How does a nanobody get a grip on a helical surface where aromatic rings lie right beside charged side chains? Covering the rings shields them from water, but covering a charge without giving it a partner costs energy. That was the problem posed by this site on a DUF4327 domain-containing protein from Cyanobacteriota. Every structure here, and every gain, loss or tie in binding, was computed rather than measured.

The target sequence: MKQQVVHPMFKLQTKVKSLVDSNILKPTDGIWKMAFLYGDQWKYWKKELKAYDFSMQDPVSELLAVEEWED

The starting nanobody: DVQLVESGGGLVQPGGSLRLSCAASGRTSSIHAMGWFRQAPGKEREFIGAIRVGSGTIYYALSEYGRFTISRDNSKNTLYLQMNSLRPEDTAVYYCAAFELVVSPPPRLNEYWGQGTLVTVSS

Numbering runs sequentially along each chain, not by an antibody scheme. At the start, the binder's A33, F37, F47, A50 and F99 gathered around the target's W32 and F36, while the binder's E111 formed a salt bridge with target K33. Each step mutated the best design so far, called the reference.

The first step put R52M and S55T into the CDR2 loop, and predicted binding rose. Arginine had rested against target G39, whereas methionine reached target F36, a natural partner for a flexible, nonpolar chain. Position 55 made no lasting contact either way, though the two effects were not separated. This design became the reference.

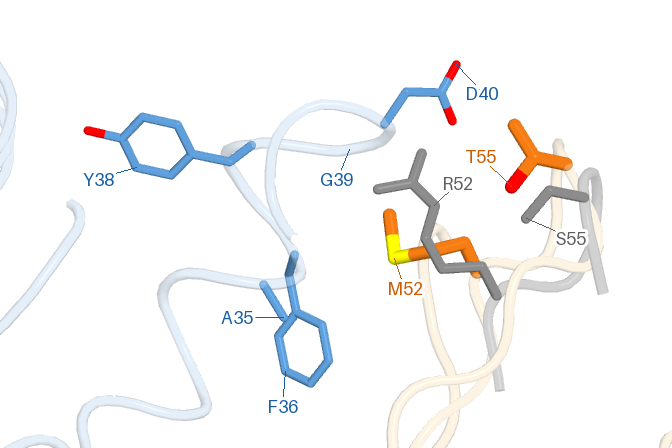
R52M and S55T near target F36, G39 and D40, with old side chains in gray, new ones in orange and target residues in blue. In every panel, a dashed line is a polar contact in that particular model; the description keeps to bonds found in a majority of the models.

The binder bearing H32Y in CDR1 and G54A in CDR2 was predicted to engage the target less tightly than the reference. H32 had touched target F36 and hydrogen-bonded to its backbone, while G54 had no steady contact. Tyrosine may have been too long to keep that bond, but the variant could not be placed reliably.

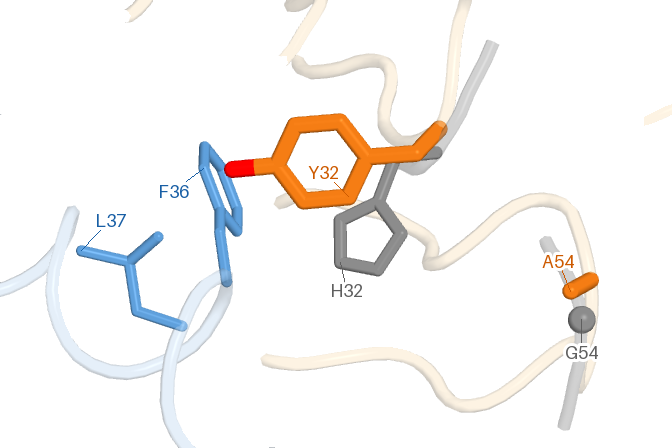
H32Y and G54A with target F36 and L37.

The modelled grip of the M52T and T57S variant was looser than before. S57 gained a hydrogen bond to target D40, but the short T52 gave up target F36 and only grazed G39. The lost nonpolar contact may have outweighed the new bond.

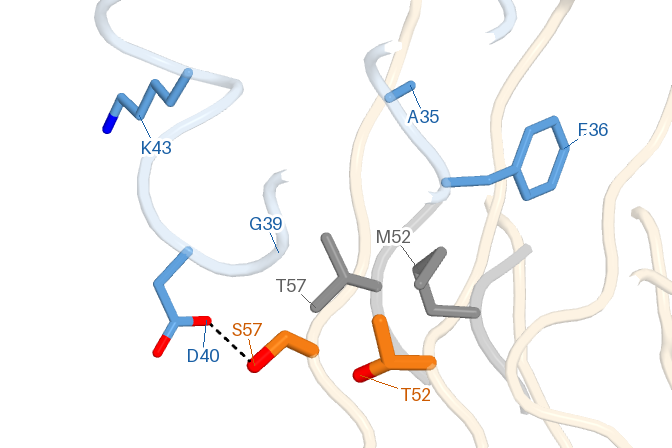
M52T and T57S with target F36, G39 and D40.

In simulations, the variant pairing Y59V in CDR2 with F99M in CDR3 was predicted to bind more favorably than the reference. Valine gave up tyrosine's hydrogen bond to the backbone of target G39 but nestled against that residue, keeping A35 and W42. Methionine held on to target W32 and F36 and added K33. The binder's F37 and F47 also gained packing, as if slimmer side chains let the surfaces settle together. Both mutations were carried forward.

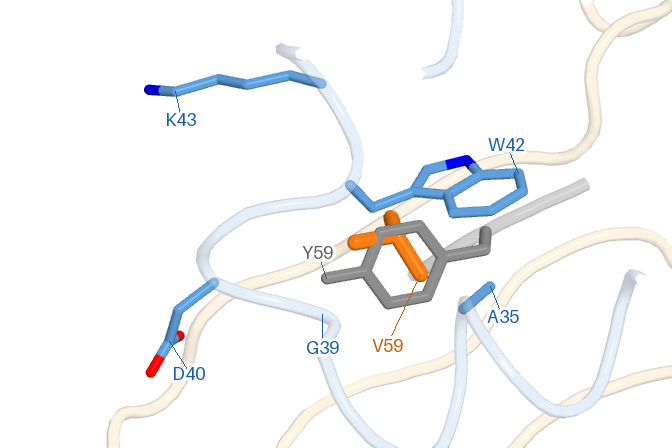
Y59V with target A35, G39 and W42.

Introduced into this binder, T57S and M99F were a large setback for predicted binding. In the new reference, T57 hydrogen-bonded to target D40, and serine lost that hold. Restoring phenylalanine dropped position 99's contact with target K33, and the recently gained packing of binder F37 and F47 disappeared too.

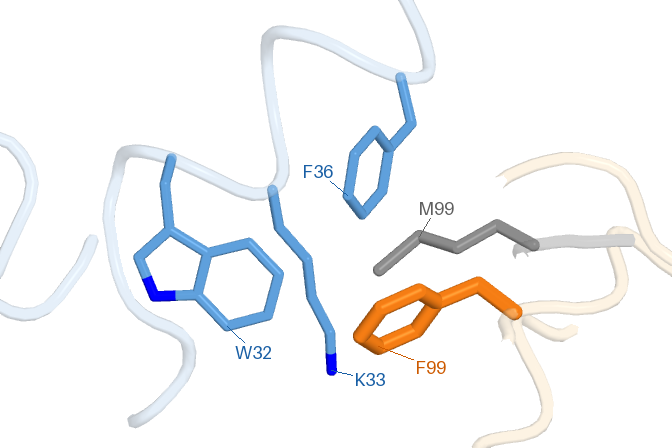
M99F with target W32, K33 and F36.

By the calculations, T55V with the CDR3 mutation R108W appeared to compromise predicted binding severely. T55 was by now also hydrogen-bonded to target D40. Valine has threonine's shape without its hydroxyl, and it lost the contact. Since both arginine and tryptophan only brushed target I24, the missing hydroxyl was the likelier cause.

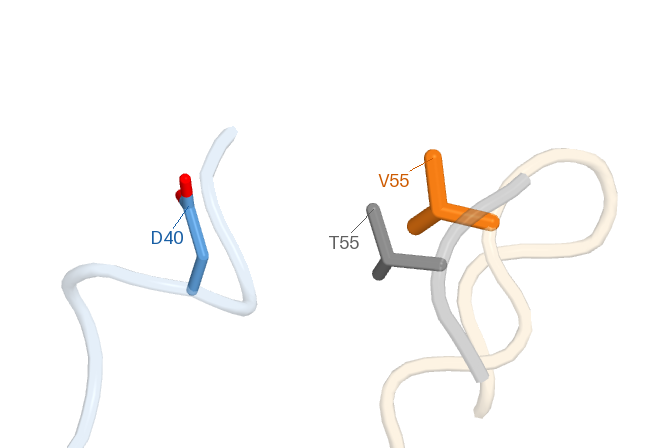
T55V with target D40.

With T55K and the CDR3 mutation A97R in place, computed binding fell sharply. Lysine traded the hydrogen bond to target D40 for a salt bridge, and arginine reached target W32 where alanine had merely skimmed F36. Those contacts did not explain the loss, although holding a long, charged chain near the aromatic patch may have been costly.

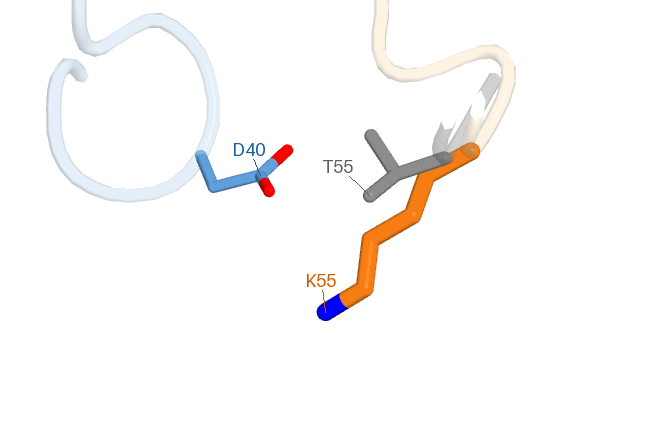
T55K with target D40.

The binder bearing M99W alone was predicted to engage the target far less tightly. Tryptophan touched the same target residues as methionine: W32, K33 and F36. Elsewhere, however, binder F37 and F47 lost packing, and binder H32 lost a hydrogen bond to the backbone of target L37. The rigid ring probably propped the surfaces apart.

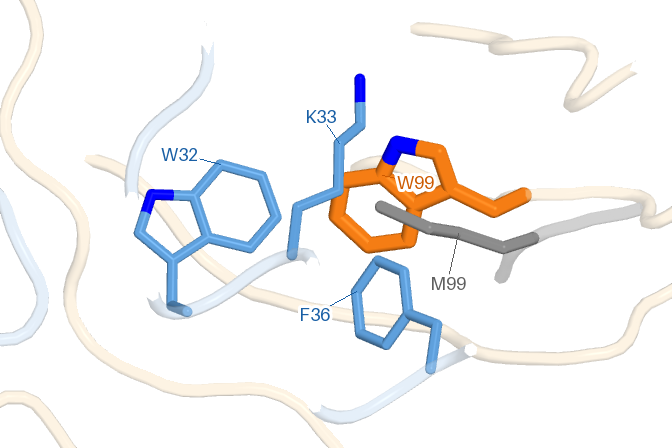
M99W with target W32, K33 and F36.

The modelled grip of the V59I and A97I variant was about the same as before. I59 kept valine's partners and I97 leaned on target W32 and F36, but binder F37, F47 and L101 each gave up contact. The extra bulk seemed only to redistribute the packing, and the reference stayed.

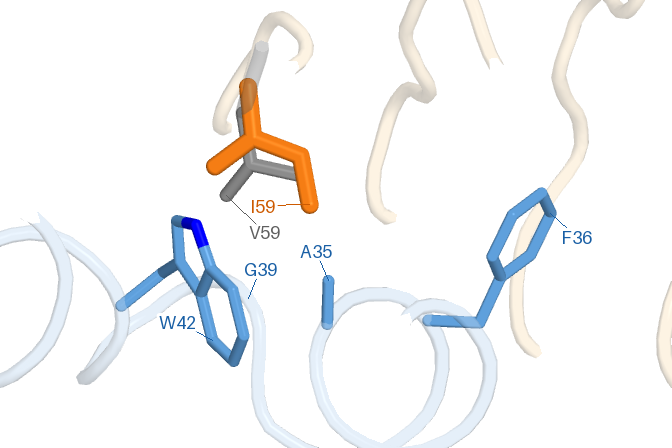
V59I with target A35, G39 and W42.

In simulations, the variant with G35L in CDR1 and R108L was predicted to bind far less favorably. G35 had lain just within reach of target F36, and R108 of target I24. No trustworthy pose emerged, so it is only a guess that leucine found no room in glycine's place.

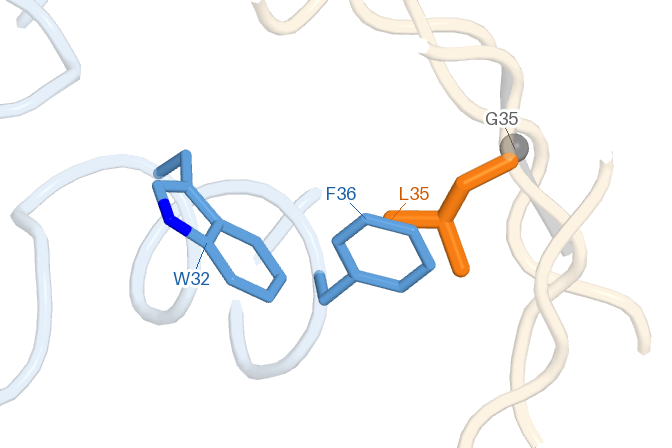
G35L laid onto the earlier design's pose, with target W32 and F36.

Introduced together, M52T and M99F were a major setback for predicted binding. M52 had covered target F36 and G39, whereas threonine scarcely reached F36. Phenylalanine again lost target K33, and binder H32 and F37 again lost contacts, consistent with a preference for flexibility at 99.

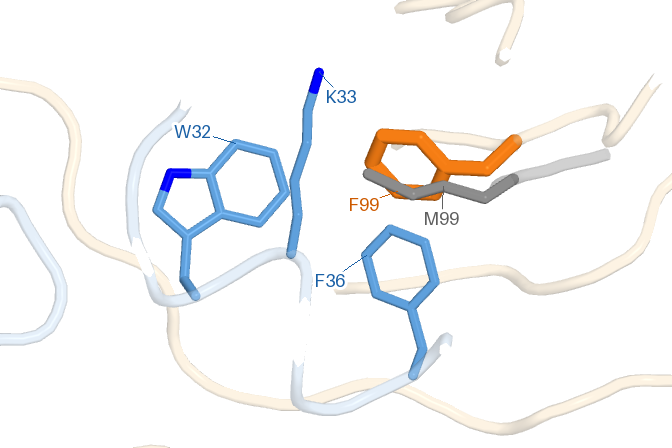
M99F beside target W32, K33 and F36.

According to the model, A50F in CDR2 and L109Q in CDR3 appeared to compromise expected binding badly. A50 had sat against target F36, and L109 against target L37. A rigid ring may have crowded the first spot, or a polar amide suited the second poorly, but there was no dependable pose to tell.

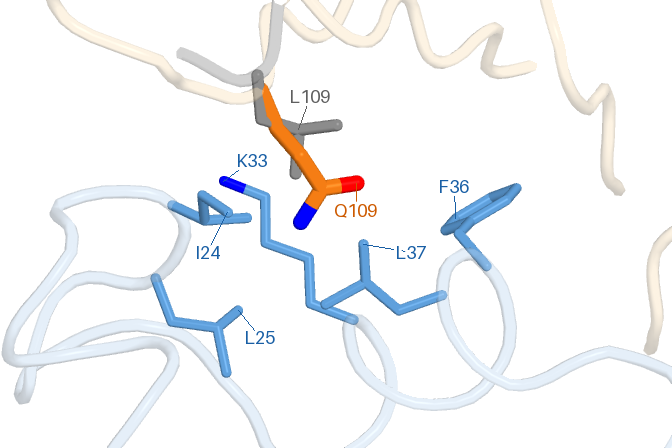
L109Q with target I24, K33 and L37.

With A97D in place, predicted binding stayed about level. Aspartate made fuller contact with target F36 than alanine had, and binder M99 picked up target L37. The added packing may have offset the cost of placing a charge beside a ring. The mutation was not kept.

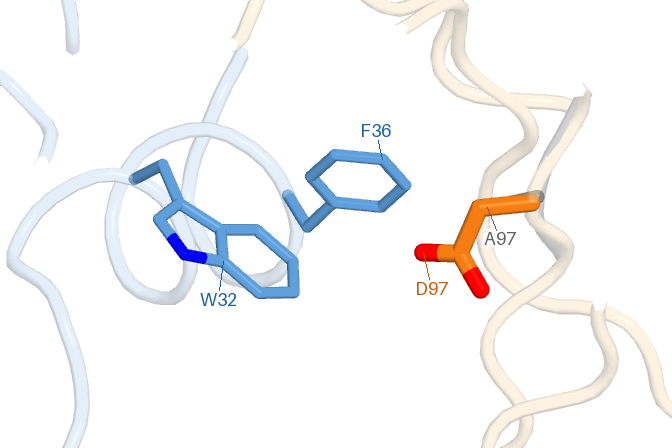
A97D with target W32 and F36.

The binder bearing T57Y and V59I was expected to hold the target less tightly than the reference. Isoleucine again kept valine's contacts. Tyrosine still lay against target D40 but lacked threonine's hydrogen bond, and binder T55 lost its own bond to D40, suggesting that the ring had disrupted this polar pairing.

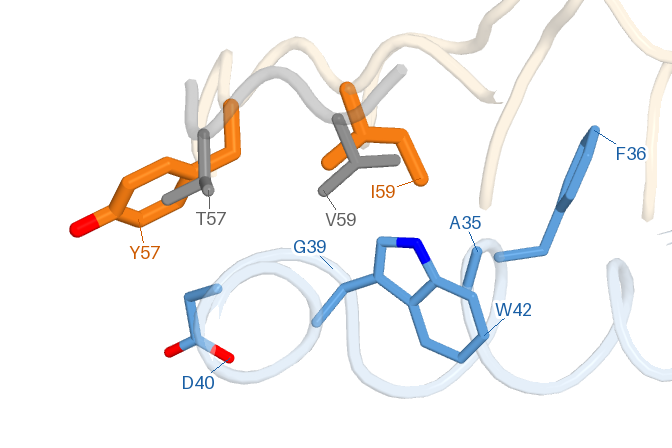
V59I and T57Y with target A35, G39, D40 and W42.

The computed grip of the R108F and E111S variant, with both changes in CDR3, was looser than before. Phenylalanine lost arginine's faint touch on target I24, and serine could not replace the salt bridge to target K33. Leaving that lysine without its partner was plausibly the greater cost.

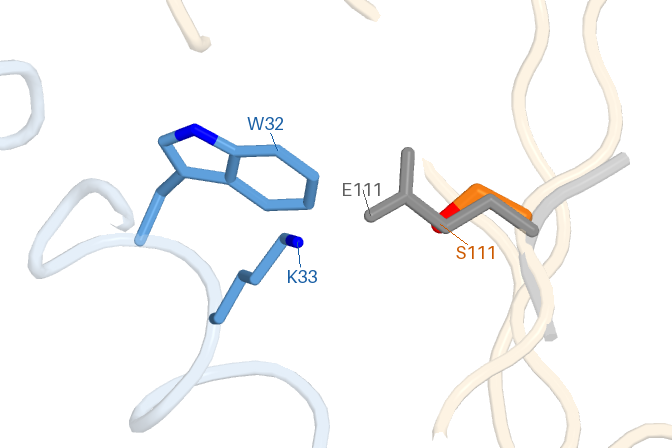
E111S with target W32 and K33.

In simulations, the variant with A33Y in CDR1 and E111K was predicted to bind much less favorably. Alanine had fitted against target F36, and glutamate had paired with target K33. Crowding and charge repulsion were both reasonable suspects, but the complex was too uncertain to show either.

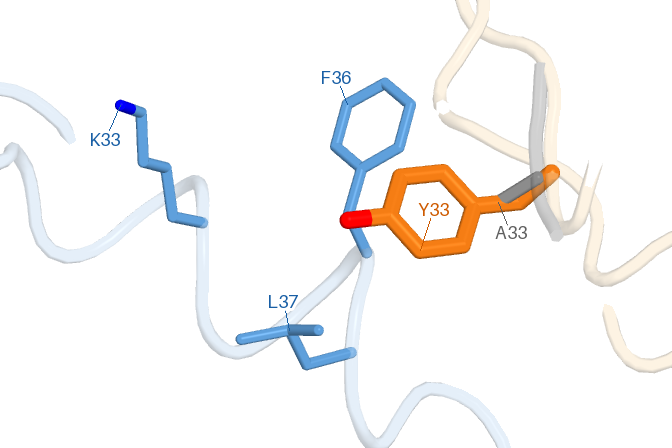
A33Y laid onto the earlier design's pose, with target K33, F36 and L37.

Introduced into the reference, T57Q and A97K were a large setback for modelled binding. They replaced a threonine bonded to target D40 and an alanine at the edge of target F36, and no convincing pose resulted. The outcome echoed the step containing A97R, though both steps also changed a partner of D40.

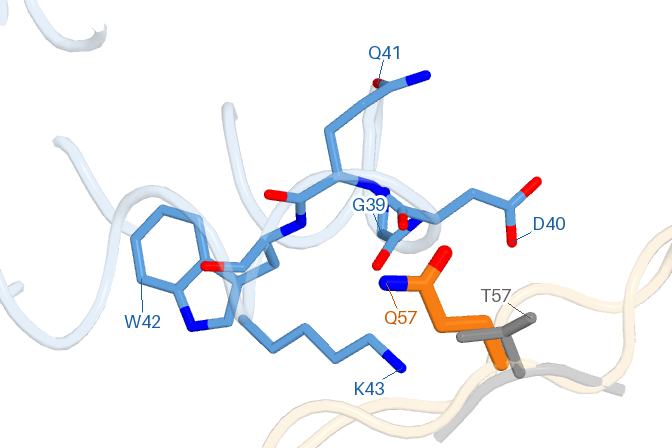
T57Q laid onto the earlier design's pose, with target G39, D40 and W42.

By the calculations, A50M appeared to boost predicted binding. Alanine had touched only target F36, while methionine spanned A35 and F36. Binder F47 let go of target A35 and regained a backbone hydrogen bond to target Q57, and binder M52 released target F36. A bendable chain probably filled space that alanine had left open, and the mutation was kept.

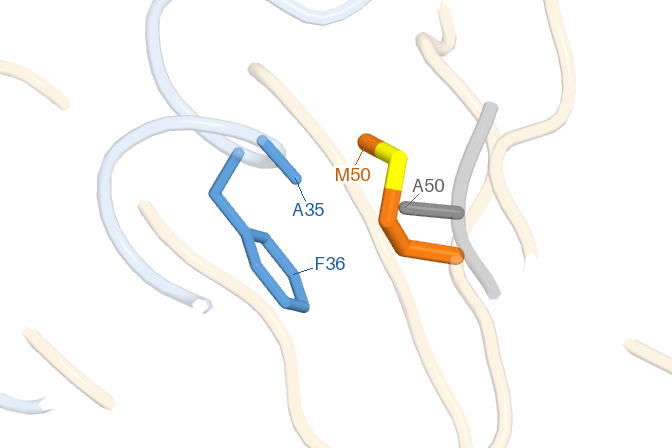
A50M with target A35 and F36.

That design was the best overall. Carrying A50M, R52M, S55T, Y59V and F99M, it was predicted to bind far better than the starting nanobody, with a confidently modelled interface.

Its sequence: DVQLVESGGGLVQPGGSLRLSCAASGRTSSIHAMGWFRQAPGKEREFIGMIMVGTGTIVYALSEYGRFTISRDNSKNTLYLQMNSLRPEDTAVYYCAAMELVVSPPPRLNEYWGQGTLVTVSS

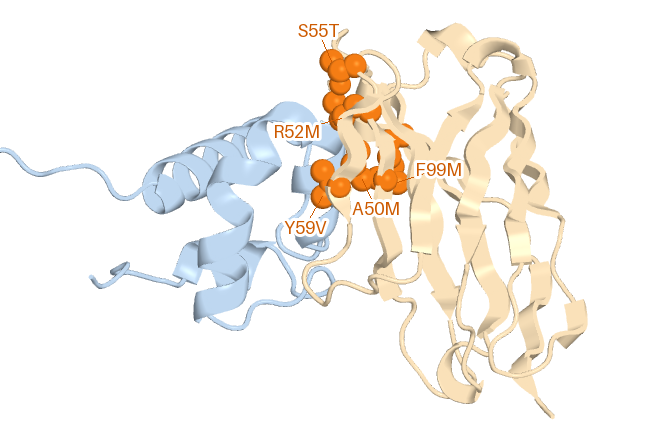
The whole final complex, with the target in pale blue, the binder in pale orange and side chains that differ from the start as orange spheres.

For this target, the predictions favored a pliable, nonpolar cradle around its W32 and F36. The binder's framework supplied the rings, F37, F47 and W113, and methionines at 50 and 99 filled in around them, each supported by a single-mutation comparison. Paired mutations pointed less firmly to methionine at 52 and a compact branched residue at 59, over target G39. At the rim, the predictions favored threonines at 55 and 57 for target D40, glutamate at 111 for target K33, and histidine at 32 for the target's backbone.

The clearest thing to avoid was an aromatic ring at binder position 99. Bulky residues at 33 and 35, a ring at 50 and long positive chains at 97 also looked risky, though each was tried only alongside another mutation. Overall, the predictions favored flexible side chains against the target's rings, with a polar partner kept for each neighboring charge.